The target is holo-[acyl-carrier-protein] synthase from Actinomycetota.

Target sequence: MILGTGVDTVSLSRFESKLAETPRLKDRLFLDIETLNNGAEASIQTLAGRFAAKEAVIKALGGEPGIEWHGIEVGKESSGKPVIWLHGETAKLALRAGVRKLHVSISHDGDVAVAFVVAEGDPQ

Starting nanobody, numbered sequentially along its chain: EVQLVESGGGLVQPGRSLTLSCAASGFTFSLYTMGWYRQAPGKQRELVAAIYRTTAYDADSVKGRFTISRDNAKNSIYLQMNSLRPEDTALYYCAAYNLNSPYDYWGQGTQVTVSS

Modelled complex:
């Protein structure tokens, strides 16, 4: 059963400017592994898409307080399909909410990254 | 073939304890979220407790009385049930899922009956 959905968009140019203006922001938003793509430094398109996915996850989980940026890890399968791992208090919140699956899709067009998330599981 | 086999259910008096076990096979156990669910007659199945890696959750209805644990070396999870009440009477299921896998796995269940 669908328990929630979330969608978020990120401007690549605005996001790039914010990362450049705020020295520790990248580390605050991302885990070290999320700053890499196939072993190399992730592009601004990749980082913006991952940030949009984190925002979409927060919305899909109902915007609950205590959700942390590092508690949401955005990765990919070898196929390139995006996947989500949850950690810490965010993982506990999802377990309590009855969430068993997080589906994610990420797309880019021009200066915009978009992510869509569906939370699926058992209503509590 | 994936298998989840519950054991440890039975008939017990109120106030007593039981330990449920679930032995898993057929998947990489350490990568999955493991959970205990229960279903009483005429009621919806409900989450009792779940564990992912070292993070555990237990439902408010059993908080302070039930404790989930896992042993990755034995591919098993456990539910320690203390201070049992008649309203804990249900069929208890072991479940395994991964947020990114298309399939959830379920055991056949073990009956717990709390009665005088």
């Amino acid at each position: 059963m669908i328990l929630g959905t979330g969608v978020d968009t990120v401007s690549l140019s605005r996001f790039e400017s914010k990362l450049a203006e705020t020295p520790r922001l990248k580390d605050r938003l991302f885990l070290d592994i999320e700053t890499l793509n196939n072993g190399a430094e992730a592009s601004i398109q990749t980082l913006a898409g991952r940030f949009a996915a984190k925002e979409a996850v927060i919305k899909a989980l109902g915007g609950e307080p205590g959700i942390e940026w590092h508690g949401i890890e955005v990765g990919k399968e070898s196929s390139g399909k995006p996947v989500i791992w949850l950690h810490g208090e965010t993982a506990k919140l999802a377990l309590r909410a009855g969430v068993r699956k997080l589906h994610v899709s990420i797309s880019h067009d021009g200066d915009v990254a978009v992510a869509f998330v569906v939370a699926e599981g058992d209503p509590q | 073939e994936v298998q989840l086999v519950e054991s440890g259910g039975g008939l017990v008096q109120p106030g007593r304890s039981l330990t449920l076990s679930c032995a898993a096979s057929g998947f990489t156990f350490s990568l999955y979220t493991m959970g205990w669910y229960r279903q009483a007659p005429g009621k919806q199945r409900e989450l009792v407790a779940a564990i992912y890696r070292t993070t555990a959750y237990d439902a408010d209805s059993v908080k302070g009385r039930f404790t989930i644990s896992r042993d990755n070396a034995k591919n098993s999870i456990y539910l320690q049930m203390n201070s049992l009440r008649p309203e804990d009477t249900a069929l208890y299921y072991c479940a395994a899922y991964n947020l990114n896998s298309p399939y959830d796995y379920w055991g056949q269940g073990t009956q717990v009956t709390v009665s005088s």

Every structure and binding outcome here is a model's estimate, presumably sensible but never measured.

## Tyr97Asp/Asn100Ile

In the binder's CDR3 loop, Tyr97 rests against target Arg100, while Asn100 touches target Val83 and Ile84 and hydrogen-bonds to the latter's backbone. What does Tyr97Asp/Asn100Ile do?

Prediction: Binding is far less likely, and the model finds no convincing complex. Losing either the aromatic ring or the hydrogen-bonding amide could be responsible.

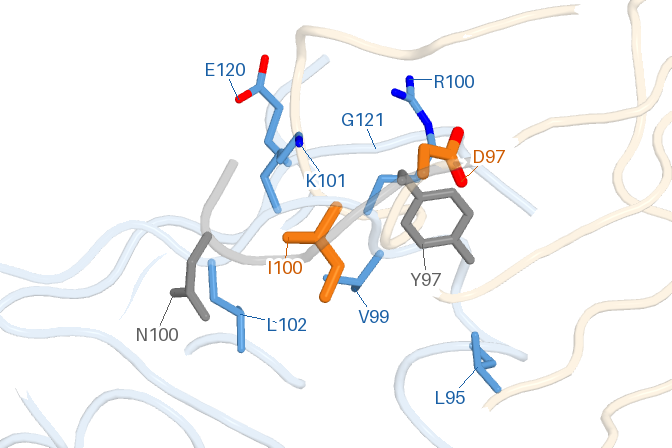
Tyr97Asp/Asn100Ile overlaid on the parent pose, with old side chains gray, new ones orange, and target residues including Leu95, Arg100 and Lys101 blue. Throughout, dashed lines are the polar contacts of just the one model drawn; the text follows the consensus of the predictions, so the two can differ.

## Pro102Asp

Pro102 in CDR3 only grazes target Lys101. Does Pro102Asp, placing an acid near that lysine, matter?

Prediction: Predicted binding is essentially unchanged, and the parent sequence stays. The aspartate is just as peripheral and forms no salt bridge.

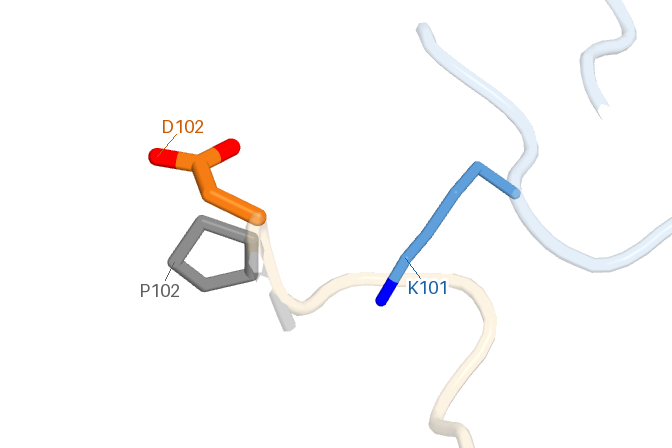
Pro102Asp beside target Lys101.

## Leu99Asp

CDR3's Leu99 nestles among target strand residues Leu86, Arg100, Lys101 and Leu102, sharing a backbone hydrogen bond with the last. How does Leu99Asp fare?

Prediction: Modelled binding is greatly reduced, with no reliable placement of the binder. Burying a charge among leucines probably costs too much, even with basic residues nearby.

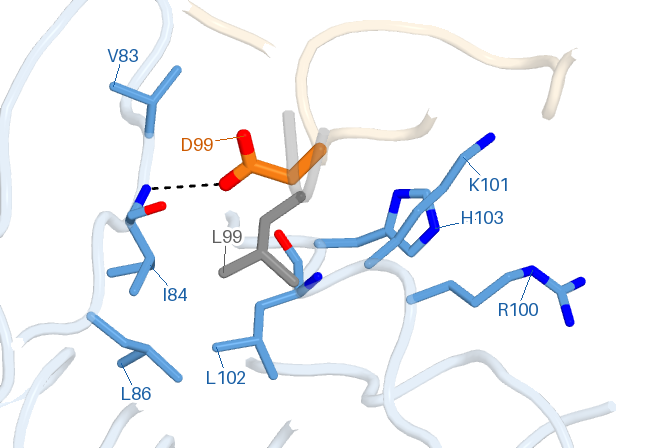
Leu99Asp among target Ile84, Leu86 and Leu102.

## Leu99Pro

What if Leu99Pro puts a nonpolar ring in the same spot, against target Leu86 and Leu102?

Prediction: The variant is less likely to bind, by the model. The backbone bond to target Leu102 survives but leucine's packing disappears, suggesting that proline lacks the reach.

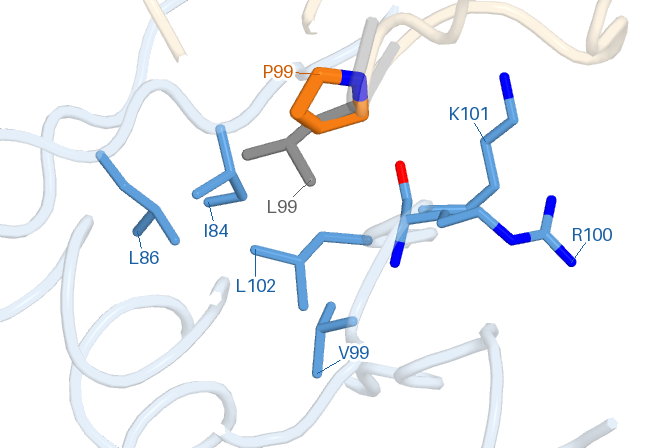
Leu99Pro near target Leu86 and Leu102.

## Asp104Leu

Asp104 in CDR3 lies against target Arg100 and forms salt bridges with it and Lys101. What follows from Asp104Leu?

Prediction: Predicted binding drops sharply, and no dependable complex emerges. Leucine cannot pair with those positive charges, which likely explains the loss.

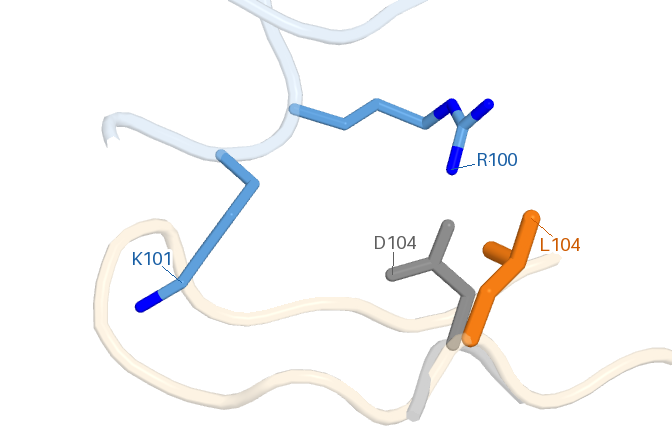
Asp104Leu with target Arg100 and Lys101.

## Ala50Tyr

In the binder's CDR2, Ala50 just reaches Leu95 on a target helix. What does the much larger side chain of Ala50Tyr do?

Prediction: The model makes binding far less likely and cannot settle on an arrangement. There may be too little room for the ring.

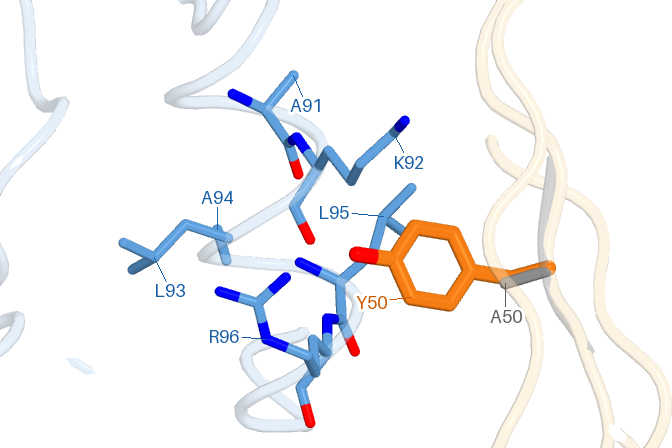
Ala50Tyr overlaid on the parent pose, by target Lys92, Leu95 and Arg96.

## Tyr97Leu/Leu99Asp

Binder Tyr97 and Leu99 both touch target Arg100, and Leu99 also meets target Leu86, Lys101 and Leu102. What about Tyr97Leu/Leu99Asp?

Prediction: Computed binding is greatly reduced, without a credible complex. Leu99Asp did this alone, so the effect of Tyr97Leu remains unknown.

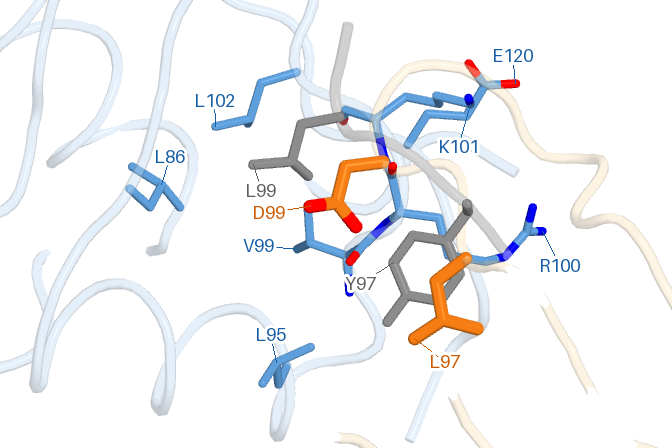
Tyr97Leu/Leu99Asp overlaid on the parent pose, near target Leu86, Arg100 and Leu102.

## Leu99Glu

Glutamate reaches one carbon farther than aspartate. How does Leu99Glu suit the leucine's place beside target Leu86 and Leu102?

Prediction: This variant too is far less likely to bind, and its placement is uncertain. Extra length apparently cannot offset a charge in a greasy site.

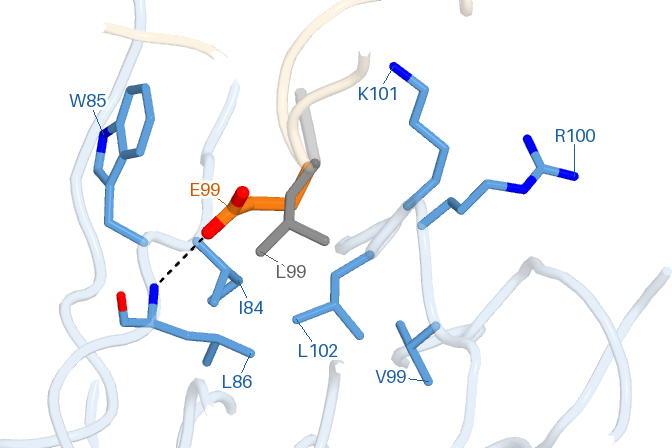
Leu99Glu among target Leu86, Lys101 and Leu102.

## Tyr57Met

CDR2's Tyr57 leans on target helix residues Leu95 and Arg96. What happens when Tyr57Met trades the ring for a flexible chain?

Prediction: Predicted binding is improved, and this becomes the parent sequence. Methionine touches the same residues, so the contacts alone do not explain the gain.

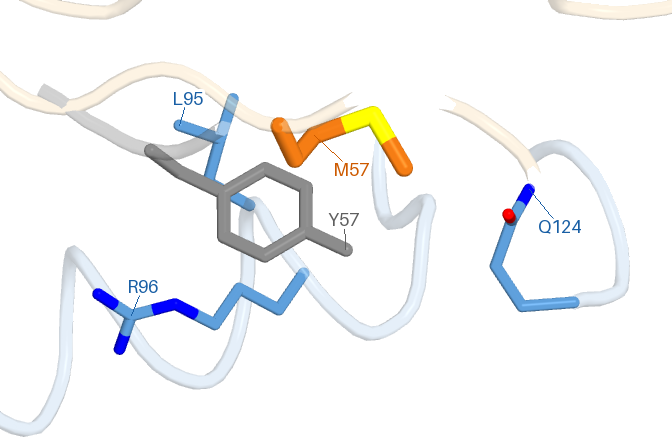
Tyr57Met against target Leu95 and Arg96.

## Leu99Ser

Binder Leu99 still sits against target Leu86 and Leu102. What does a small, uncharged polar residue do there in Leu99Ser?

Prediction: Modelled binding falls steeply. Serine hydrogen-bonds to the target Ile84 backbone, while binder Asn100 loses its bond there and other contacts shift. The new interactions seem a poor substitute for leucine's packing and backbone pairing.

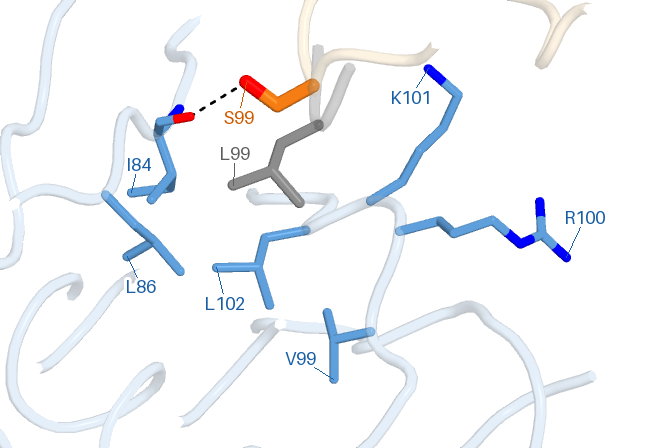
Leu99Ser near target Ile84, Leu86 and Leu102.

## Thr33Trp/Met57Tyr

Thr33 in CDR1 brushes target Leu95, and binder Met57 contacts target Leu95 and Arg96. Where does Thr33Trp/Met57Tyr lead?

Prediction: Binding becomes much less likely, by the model. Trp33 reaches target Ala91 and Leu95, while binder framework residue Tyr37 stops packing against target Asp122. Tryptophan's bulk may disturb the fit, but the variant also undoes a helpful swap, so the blame cannot be assigned.

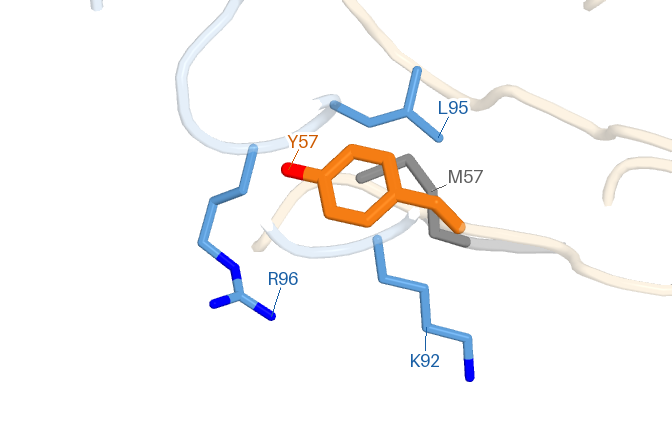
Met57Tyr by target Lys92, Leu95 and Arg96, with the parent overlaid on the variant's pose.

## Tyr97Trp

Binder Tyr97 lies against target Arg100. What comes of enlarging its ring system with Tyr97Trp?

Prediction: The variant is more likely to bind, by the model, and Trp97 joins Met57 in the parent sequence. Tryptophan touches both target Arg100 and Leu95, and binder Tyr37 moves its hydrogen bond from target Asp122 to Arg100. The broader ring probably helps by spanning strand and helix.

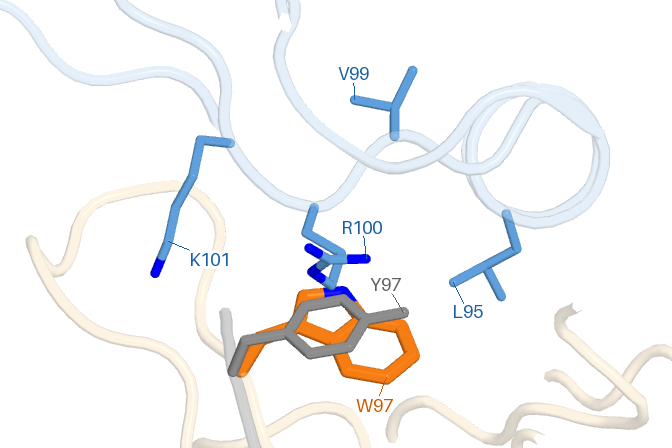
Tyr97Trp with target Leu95 and Arg100.

## Asn98His

CDR3's Asn98 hydrogen-bonds through its backbone to target Lys101. Does changing its side chain with Asn98His make a difference?

Prediction: Predicted binding is reduced. Histidine keeps that bond and adds contact with target Trp85, but binder Ser101 loses a hydrogen bond to target Lys101, and binder Asp104 no longer packs against target Arg100. Those losses may outweigh the addition.

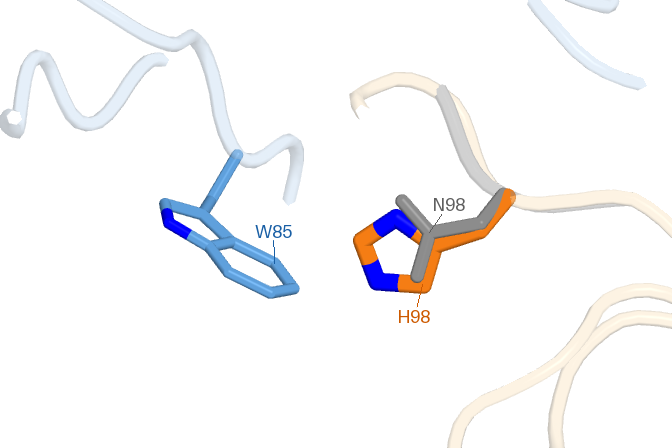
Asn98His beside target Trp85.

## Thr55Val/Met57Tyr

In CDR2, Thr55 touches target Lys92, and Met57 touches target Leu95 and Arg96. How does Thr55Val/Met57Tyr fare?

Prediction: Computed binding is improved, and both swaps enter the parent sequence. Each position keeps its partners. Valine may better suit the lysine's hydrocarbon stem, a tempting reading since methionine earlier beat tyrosine, but neither swap is tested alone in this background.

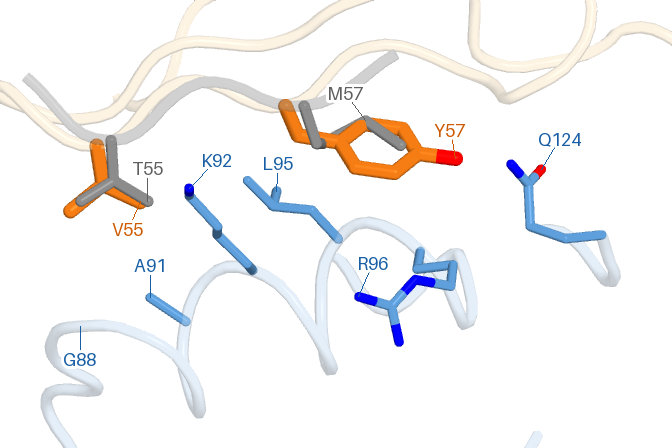
Thr55Val/Met57Tyr along target Lys92, Leu95 and Arg96.

## Tyr52Phe

CDR2's Tyr52 makes only glancing contact with target Trp85 and Leu86. What if Tyr52Phe removes its hydroxyl?

Prediction: Binding is about as likely as before in the model, so the parent sequence keeps tyrosine. Phenylalanine settles against target Trp85, and the hydroxyl appears to matter little.

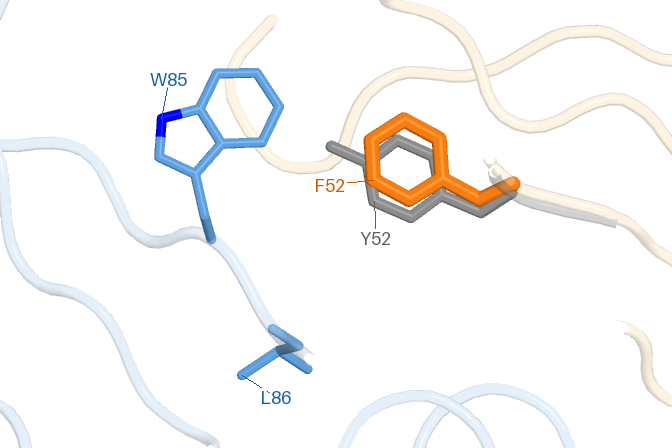
Tyr52Phe near target Trp85 and Leu86.

## Leu99Ser/Asn100Ile

Binder Leu99 fills the space by target Leu86 and Leu102, while neighbouring Asn100 touches target Val83 and bonds to the Ile84 backbone. What does Leu99Ser/Asn100Ile bring?

Prediction: Predicted binding is greatly reduced. Serine takes over the bond to target Ile84, and isoleucine meets target Glu77 and Trp85. Losing leucine's packing could suffice, given the earlier result for Leu99Ser alone.

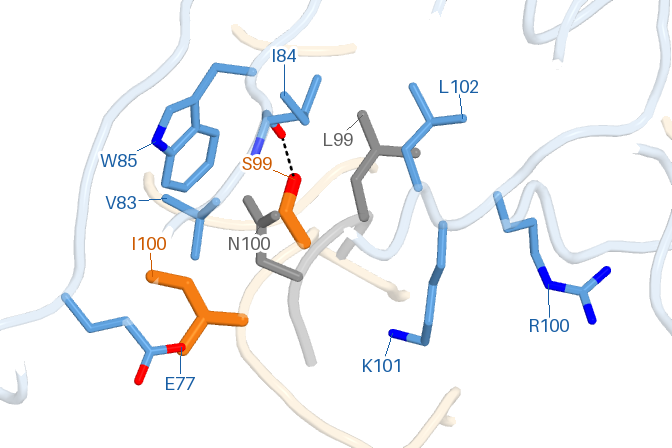
Leu99Ser/Asn100Ile with target Glu77, Ile84, Trp85 and Leu102.

## Leu99Pro in a new background

The parent sequence now carries Val55 and Trp97, with Leu99 still against target Leu86, Arg100, Lys101 and Leu102. What does Leu99Pro do here?

Prediction: The model finds binding far less likely. Proline retains the backbone bond and touches target Trp85, while binder Asp60 and Lys63 approach target Arg96, one attracting it and one repelling it. Again, the missing leucine contacts are the likely cause.

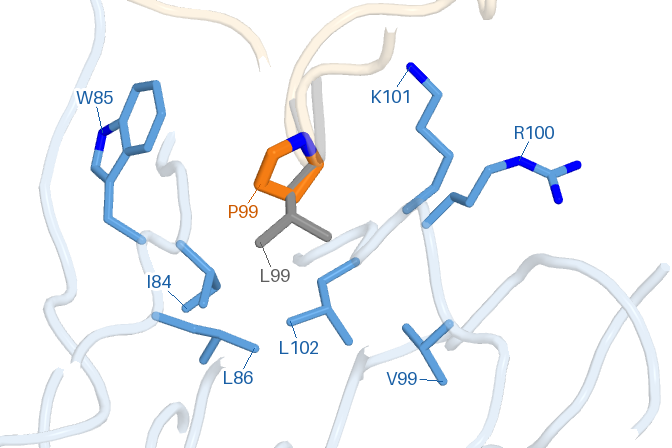
Leu99Pro among target Trp85, Leu86 and Leu102.

## Trp97Phe

Binder Trp97 spans target Leu95 and Arg100. How does the smaller aromatic of Trp97Phe compare?

Prediction: Modelled binding is sharply reduced. Phenylalanine touches both residues, but binder Tyr37 loses its hydrogen bond to target Arg100. Tryptophan may hold that arginine in place as neither phenylalanine nor tyrosine does.

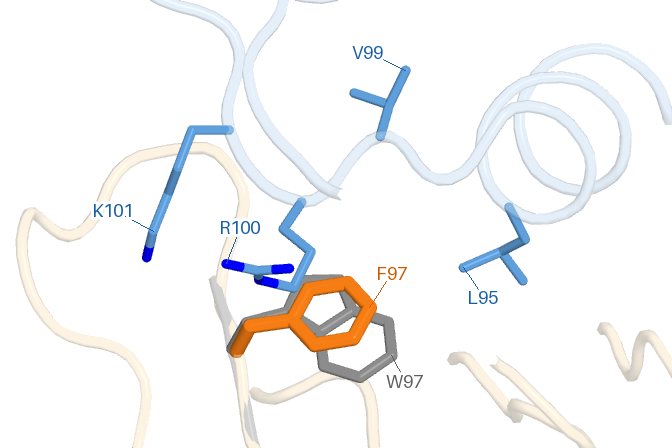
Trp97Phe with target Leu95 and Arg100.

## Asn100Val/Tyr103Trp

In CDR3, Asn100 touches target Val83 and bonds to the Ile84 backbone, while Tyr103 bonds through its own backbone to target Lys101. What results from Asn100Val/Tyr103Trp?

Prediction: This variant is much less likely to bind, by the model. Trp103 keeps its backbone bond, whereas valine touches target Val83 and Trp85 without bonding to Ile84. Binder Arg45 also loses a salt bridge to target Asp122. The missing amide is a plausible cause, though the swaps cannot be separated.

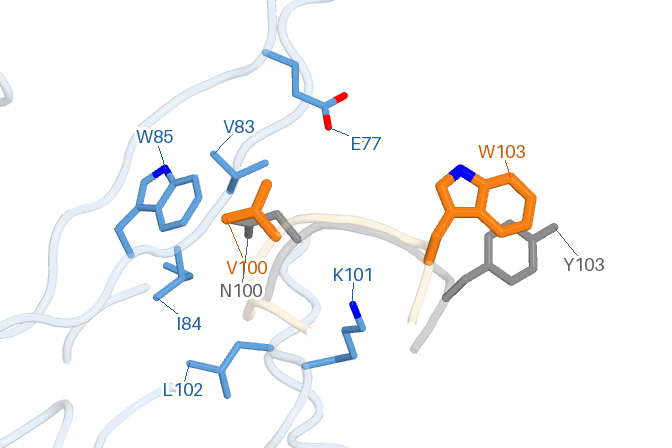
Asn100Val/Tyr103Trp near target Val83, Ile84, Trp85 and Lys101.

## What the target wants

The best design overall is the starting nanobody with Thr55Val/Tyr97Trp, position 57 having returned to tyrosine. Its predicted binding is greatly improved over the start, and the model is confident of the interface.

Final sequence: EVQLVESGGGLVQPGRSLTLSCAASGFTFSLYTMGWYRQAPGKQRELVAAIYRTVAYDADSVKGRFTISRDNAKNSIYLQMNSLRPEDTALYYCAAWNLNSPYDYWGQGTQVTVSS

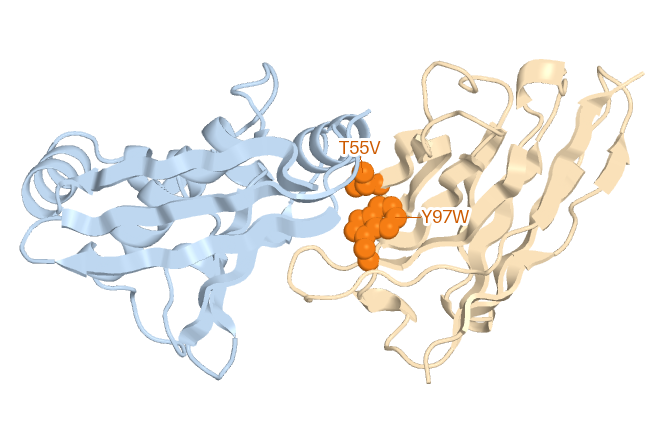
The final complex, with the target pale blue, the binder pale orange, and the Thr55Val/Tyr97Trp side chains as orange spheres.

The predictions favor a binder whose CDR3 grips the target's strands. Leucine at 99 packs beside target Leu86 and pairs backbones with Leu102, tryptophan at 97 links target Leu95 and Arg100, and aspartate at 104 meets the charges of target Arg100 and Lys101. The backbones of binder residues 98, 101 and 103 also hold that lysine. Asparagine at 100 seems worth keeping for its bond to target Ile84, though it is never swapped alone.

Along the target helix, the predictions favor a small residue at binder position 50 and largely nonpolar contact from 55 and 57, with valine and tyrosine the best pairing tried. They disfavor acids, serine or proline at 99, a smaller ring at 97, histidine at 98, leucine at 104 and tyrosine at 50. An added contact does not by itself improve predicted binding, especially when existing ones are lost.